The target is the archaeal protein uS5, a component of the small ribosomal subunit. The site is a stretch of strands with exposed hydrophobic side chains, flanked by helices and bordered by charged residues.

Target sequence: MRSAREAGEWTPRTALGRMVLKGDVTTLSEALATNLPLREPEIVDILLPELEDEVLDVNMVQRMTDSGRRVNFAITVVVGNADGFVGLGRARGTEVGPAIRRAIDAAKVKILQVKRGCGSWECGCYRAHTFPVKVTGVSGSVRVTLKPAPQGVGLAVGDVAKSVLRLAGIRDAWGFTQGHTKTTVNYALATFDALRRTARMKVTSSQESKLKIHTGAEKVYVRGGAPPPPGAENPPDADEPPPEAAS

Starting design, a three-helix minibinder of 70 residues: SPFKDLIKYFKKQKKSKTYKKMVKVLEKYEKEMEDSSDDDEELDKLFKKLNKELQKLLKEQRKDNDDDDQ

The predicted pose of the binder on its target:
């Protein structure tokens, strides 16, 4: 039943979704800080409208059926704003359009608020551009170790990790891998696990200041504090009353 | 066509020569699979080749994204 989404209609199914629709939560950082489950991708659509997506892997399997050949798709997608938020999702399906949409939605509900810093490099840039500390993520037999790097090094890592880290907003990192790196899915998952471990690490105020740690986006989108960007497919809504004149 | 939505997705991405190659590869293998529709062994070989070519092009596109950040 698709008509409920016309004109931006969304009926939240969770407490967090109701808080977002009501306007009690206006940034994605606030939503994640509630510690309520994020299970509705619409929350991310409202609170982070500039999200990019990239297909990392497509695995296609063909079967013969009585009605001819049937193709099953397994799709892996990374989403991110290139500024502190990234998600990784996977989905399967017999129709690739719905499978891609499900993979993107899965990535949105797993979205991660990234911690960034200067690491142990005192480059004087005043920006959080790299990992705050060395970290290792794992998935299956793949282990990805990511290390802080000075400003200007770029992403000295494998190509799958580059895609994930770029969308997360990490600009500089050294990295190496162990295990079967030909398995793109496990490589992406291990990289995401490293980001998750970094996001969950406990830091003291002293560490935060020394490593210049910043959590989430440097340029924060706030719903309800400004109108939607003009010219987008998002017309003005409740925060911009009809211009009418009321006379 | 089982590849129609994937072709549509890649056409909507940034205009890059690698995404254009992905579309051409999908269209090529779609035609070859139609031409071999009675030969299950040949269809399996074509499908495996398509998967390998797409993975290669996805890797190539990741490198192109890197260069675009200059």

All structures and outcomes here come from computational predictions rather than from measurements.

At the start, the binder's third helix lies along the strands, with F47, L50 and N51 gathered around target M60. Farther along, binder R62 and D66 form salt bridges with target D159 and K162, respectively. The first helix adds F3, L6 and Y9 to the interface. Each variant is made from the best design so far, the incumbent, and compared with it.

## Variant 1

D5P+L43K+N65K is predicted to diminish binding. In the starting design, binder D5 hydrogen bonds to the backbone of target G97, while L43 and N65 rest against target R69 and R166. The variant cannot be placed on the target with confidence, so there are no new contacts to show which mutation is responsible. The starting design stays.

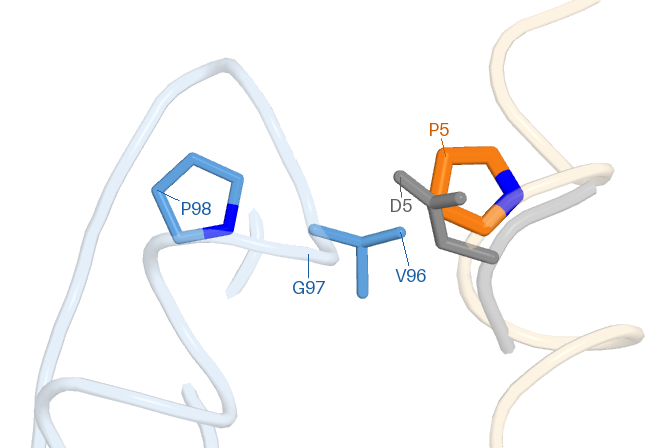
D5P near target V96, G97 and P98, with the old side chain gray, the new one orange and target residues blue. Only one of the repeated predictions is pictured each time, with dashes for its possible hydrogen bonds; a bond that most other predictions lack is treated as absent in the text.

## Variant 2

With Q55Y+D69N, predicted binding is much stronger, and this becomes the incumbent. Binder Q55 grazes target D57 and V58, whereas the tyrosine reaches toward target K182 and T184. Binder position 69 loses its charge but still brushes target R166.

These light contacts hardly explain so large a gain. The binder may settle differently, since L6 moves from target V96 to I100, N51 gains packing against target N59, and the S37 backbone hydrogen bonds to target R69.

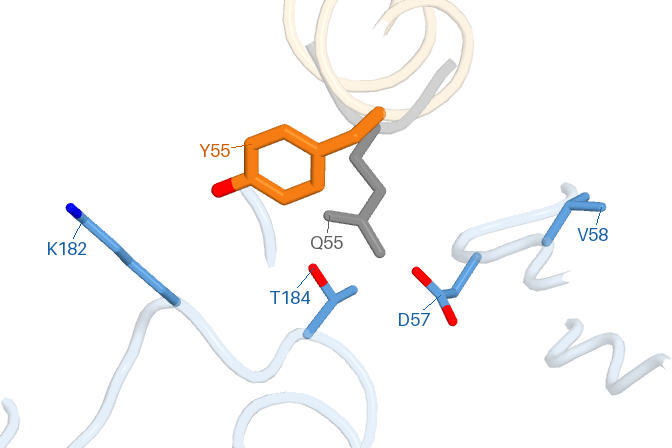
Q55Y with target D57, V58, K182 and T184.

## Variant 3

F3L+L43K reduces predicted binding and is set aside. Leucine at binder position 3 still meets target M60, but K43 gives up the leucine's contact with target R69 and only skims target Q62. Despite some new packing elsewhere, binder Y9 loses its hydrogen bond to target D53, and L6 leaves target I100. A less favorable seating of the first helix may account for the decline.

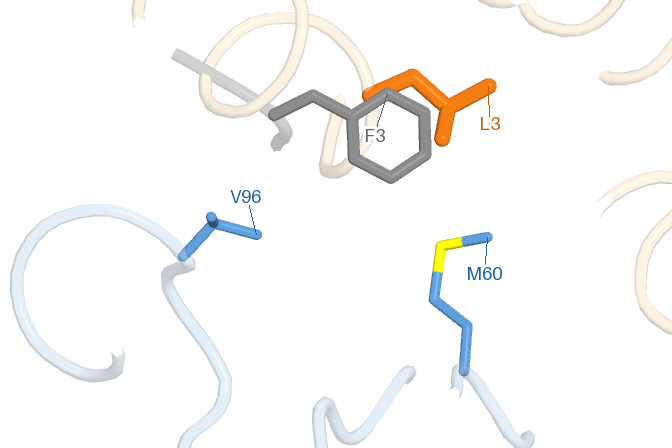
F3L beside target M60 and V96.

## Variant 4

Q13K+D64E improves the modelled interface, and both mutations are carried forward. Binder Q13 makes only glancing contact with target D53. The longer, positively charged lysine forms a salt bridge with that aspartate and a hydrogen bond to its backbone. Binder position 64 has no lasting target contact in either form, so the lysine is the likelier cause, though it is not tested alone.

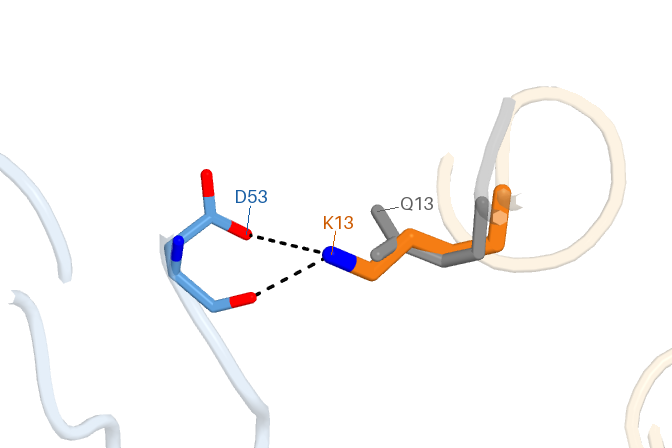
Q13K beside target D53.

## Variant 5

Under D40G+L50D, the modelled interface deteriorates sharply, and the incumbent stands. Binder G40 gains a backbone hydrogen bond to target Q62, while L43 loses target R69. Binder position 50 still lies against target M60, but now presents a carboxylate in place of a hydrocarbon. Stripping water from a charge to press it against methionine is costly, a plausible reason for the loss. Glycine may also loosen the third helix.

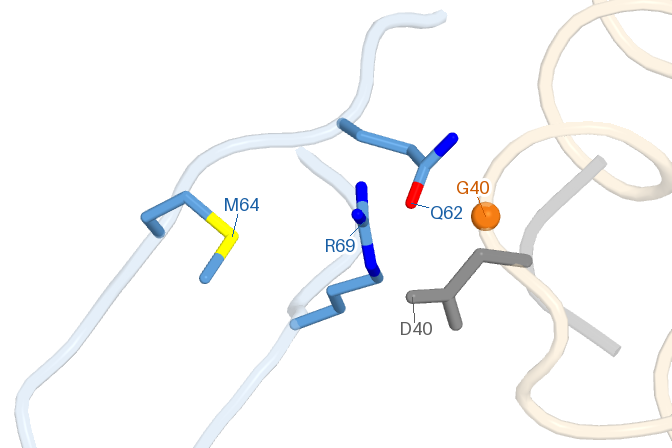
D40G with target Q62, M64 and R69.

## Variant 6

F3Y+D5P+K59Y makes predicted binding far weaker and is dropped. In the incumbent, binder F3 sits against target M60, D5 contacts target P98 and the A99 backbone, and K59 lightly touches target D159. No reliable bound arrangement emerges for the variant. An added hydroxyl in a hydrophobic spot, or a bulky ring replacing a positive charge near aspartate, could be unfavorable, but the effects cannot be separated.

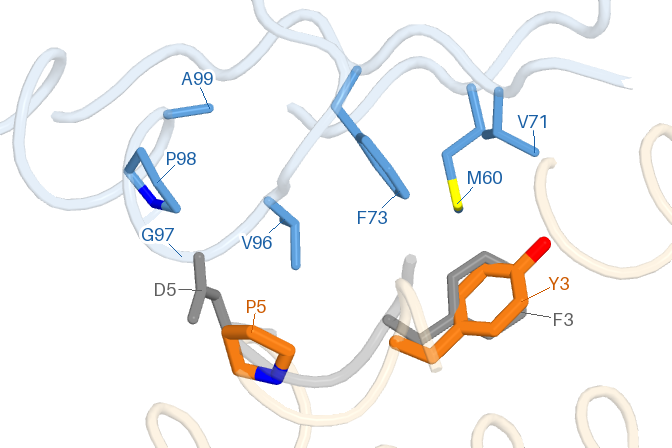
D5P and F3Y with target M60, V71, F73 and V96 through A99.

## Variant 7

Y9W+N51H greatly reduces predicted binding, so neither mutation is kept. Binder Y9 lays its ring against target V55 and I100 and hydrogen bonds to target D53 and the V55 backbone. Binder N51 hydrogen bonds to target N59 and the M60 backbone. Tryptophan lacks tyrosine's hydroxyl, and histidine positions its polar atoms differently from asparagine. Either could disrupt these bonds, although the variant's placement is too uncertain to tell.

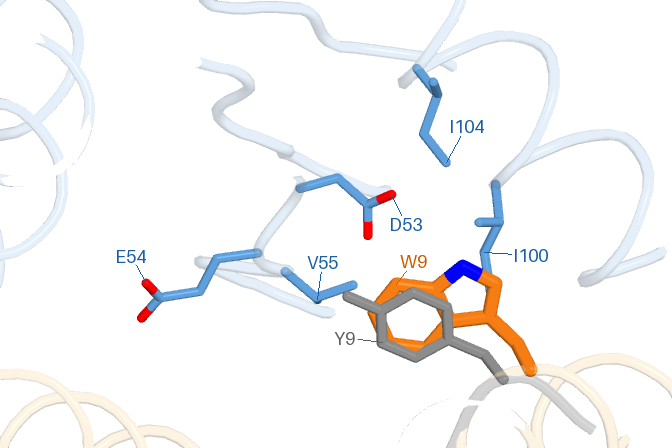
Y9W with target D53, E54, V55, I100 and I104.

## Variant 8

D38E+F47Y+Y55F+K59R leaves predicted binding essentially unchanged, and the incumbent remains. Binder Y47 retains the phenylalanine's contacts with target M60, Q62 and V71 but loses V61. Binder E38 and F55 stay peripheral, while R59 forms a salt bridge with target D159. These conservative swaps may each matter little, or small gains and losses may cancel.

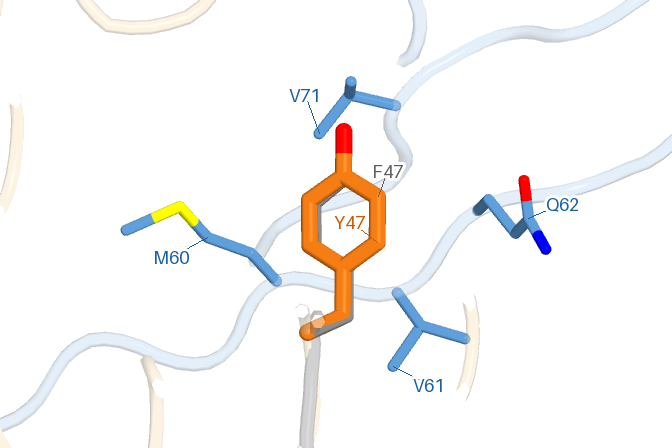
F47Y against target M60, V61, Q62 and V71.

## Variant 9

P2M+F3L+S37G is predicted to boost binding and becomes the incumbent. Where binder P2 contacts target V71, the longer, flexible methionine also reaches target F73. Binder L3 touches target M60 and F73 only lightly, and G37 gives up the backbone hydrogen bond to target R69. Wider hydrophobic coverage by methionine may outweigh these losses. F3L also appears in the unsuccessful variant 3, so its company seems to matter.

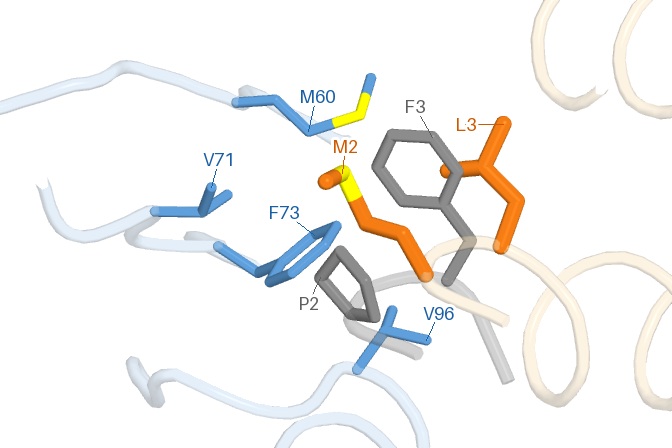
P2M and F3L with target M60, V71, F73 and V96.

## Variant 10

After K14G+K21R, the modelled interaction is about as strong as before, and the pair is not adopted. Glycine removes the positive charge of binder K14 from the vicinity of target R166, while position 21, in the second helix, stays off the target. Binder D40 also loses its packing against target R69. The repulsion relieved may be mild, as is common between charges exposed to water.

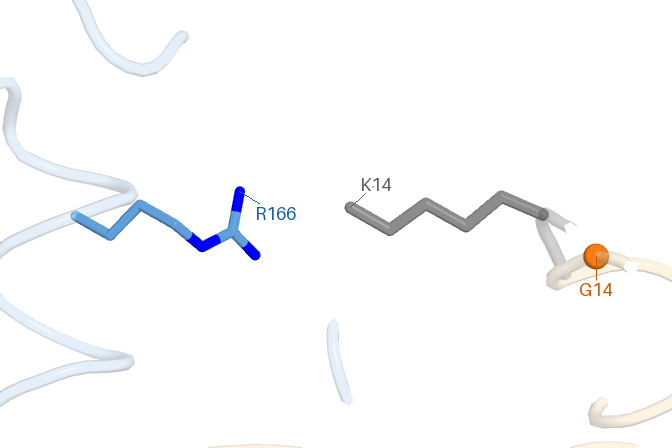
K14G near target R166.

## Variant 11

With K13L+D66E, the modelled interaction gets much weaker, and the incumbent holds. Binder E66 preserves the aspartate's packing and salt bridge with target K162. Binder L13, however, loses both the salt bridge and the backbone hydrogen bond to target D53, and Y9 loses its own bond to that residue. Together with variant 4, this suggests that the polar contacts around target D53 are an important anchor.

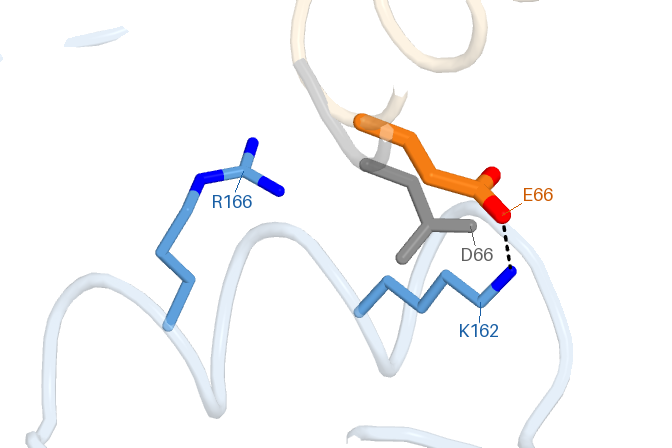
D66E with target K162 and R166.

## Variant 12

K8D+K20R+E41D+K63I gives stronger predicted binding, and all four mutations enter the incumbent. Binder K63 has no persistent target contact, but isoleucine there packs against target D159. Nearby, binder N65 gains a hydrogen bond to target E54 and D66 meets target L155, although K59 loses a salt bridge to target D159. Binder D41 just grazes target R69, and D8 and R20 stay clear of the interface. A closer fit at the end of the third helix is a reasonable explanation, but no mutation is isolated.

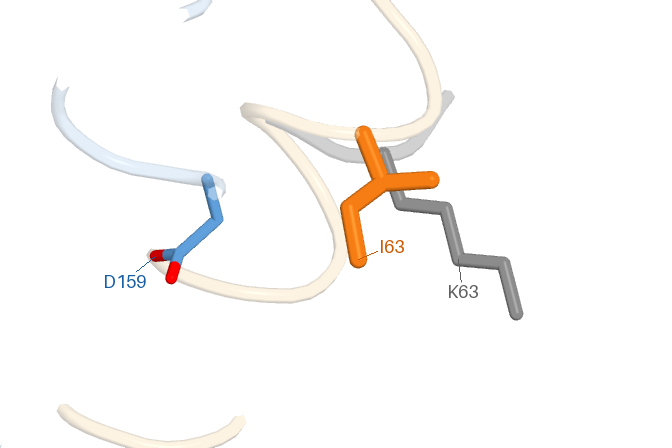
K63I beside target D159.

## Variant 13

S1G+D5P makes no appreciable difference to predicted binding and is not retained. Binder position 1 stays free of the target. Proline keeps the contact of binder D5 with target G97 and adds target V96, while N51 loses packing against target M60. Proline is probably tolerated because it sits near the start of the first helix, where its missing backbone hydrogen costs little.

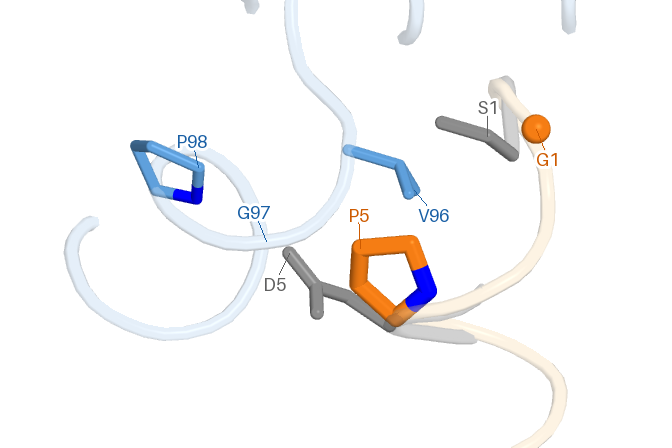
D5P and S1G with target V96, G97 and P98.

## Variant 14

For K28R+L43K+K56R, predicted binding is about the same, leaving the incumbent in place. Neither new arginine engages the target, and binder position 43 only skims target Q62 as either leucine or lysine. A salt bridge appears between binder D41 and target R69 without an evident net benefit.

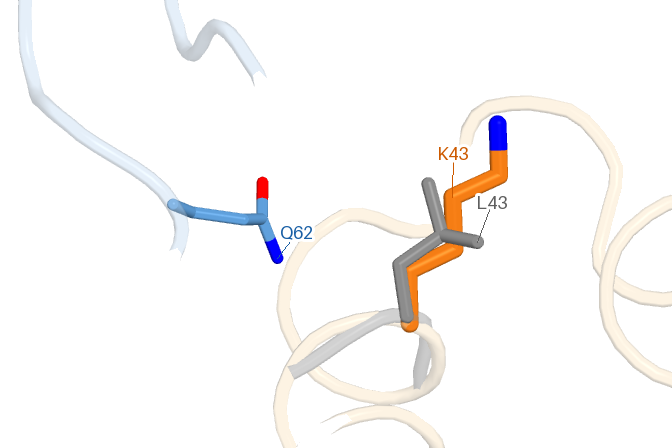
L43K near target Q62.

## Variant 15

D5P+K52R leaves the modelled interface neither better nor worse, so the incumbent continues. Binder P5 again adds target V96 to its contact with G97, and position 52 forms no stable contact before or after. The extra packing seems too modest to matter.

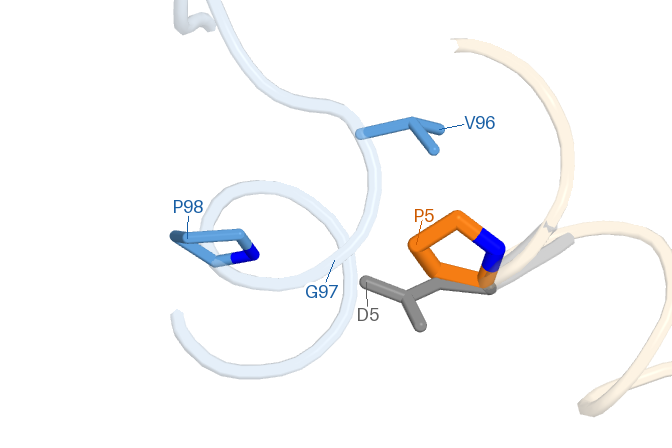
D5P beside target V96, G97 and P98.

## Variant 16

With D5P+K24R, predicted binding is effectively unchanged, and the mutations are left out. Proline makes the same contacts with target V96 and G97, while binder position 24 remains outside the interface. These repeated neutral results suggest that D5P alone does not explain variants 1 and 6, although those arise from earlier incumbents.

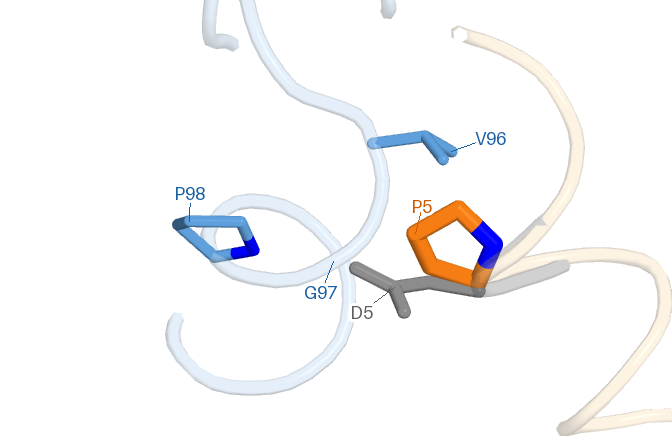
D5P with target V96, G97 and P98.

## The final design and what the target favors

The best design is variant 12, which carries P2M+F3L+K8D+Q13K+K20R+S37G+E41D+Q55Y+K63I+D64E+D69N. Its interface is confidently modelled, and its predicted binding is much stronger than that of the starting design.

Final sequence: SMLKDLIDYFKKKKKSKTYRKMVKVLEKYEKEMEDSGDDDDELDKLFKKLNKELYKLLKEQRIENDDDNQ

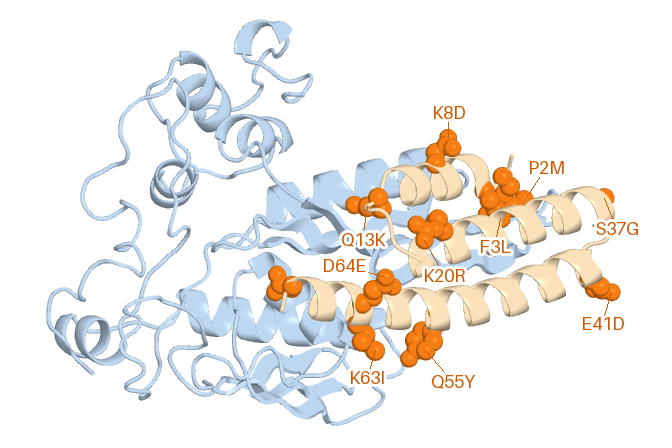
The final complex, with the target pale blue, the binder pale orange and side chains that differ from the start as orange spheres.

The predictions favor hydrophobic cover over the target's strands. An aromatic ring at binder position 47 and leucine at 50 cover target M60, binder L6 and L54 meet target V58, and nonpolar side chains at binder positions 2 and 3 reach target F73. Binder Y55 and I63, each introduced alongside other mutations, extend the packing to target K182 and D159.

Around this core, the predictions favor well-matched polar groups: binder Y9 and K13 at target D53, binder N51 at target N59 and the M60 backbone, and an acid at binder position 66 facing target K162. Binder R62 pairs with target D159 in both the starting and final designs, though no variant tests it.

The changes to avoid, inferred from combined mutations, are a charge at binder position 50, loss of the lysine at 13, and joint replacement of Y9 and N51 with bulkier residues. Swapping lysine for arginine away from the interface offers no clear predicted benefit, and an added salt bridge does not always help. Above all, the predictions favor keeping target M60 in nonpolar surroundings and target D53 supplied with polar partners.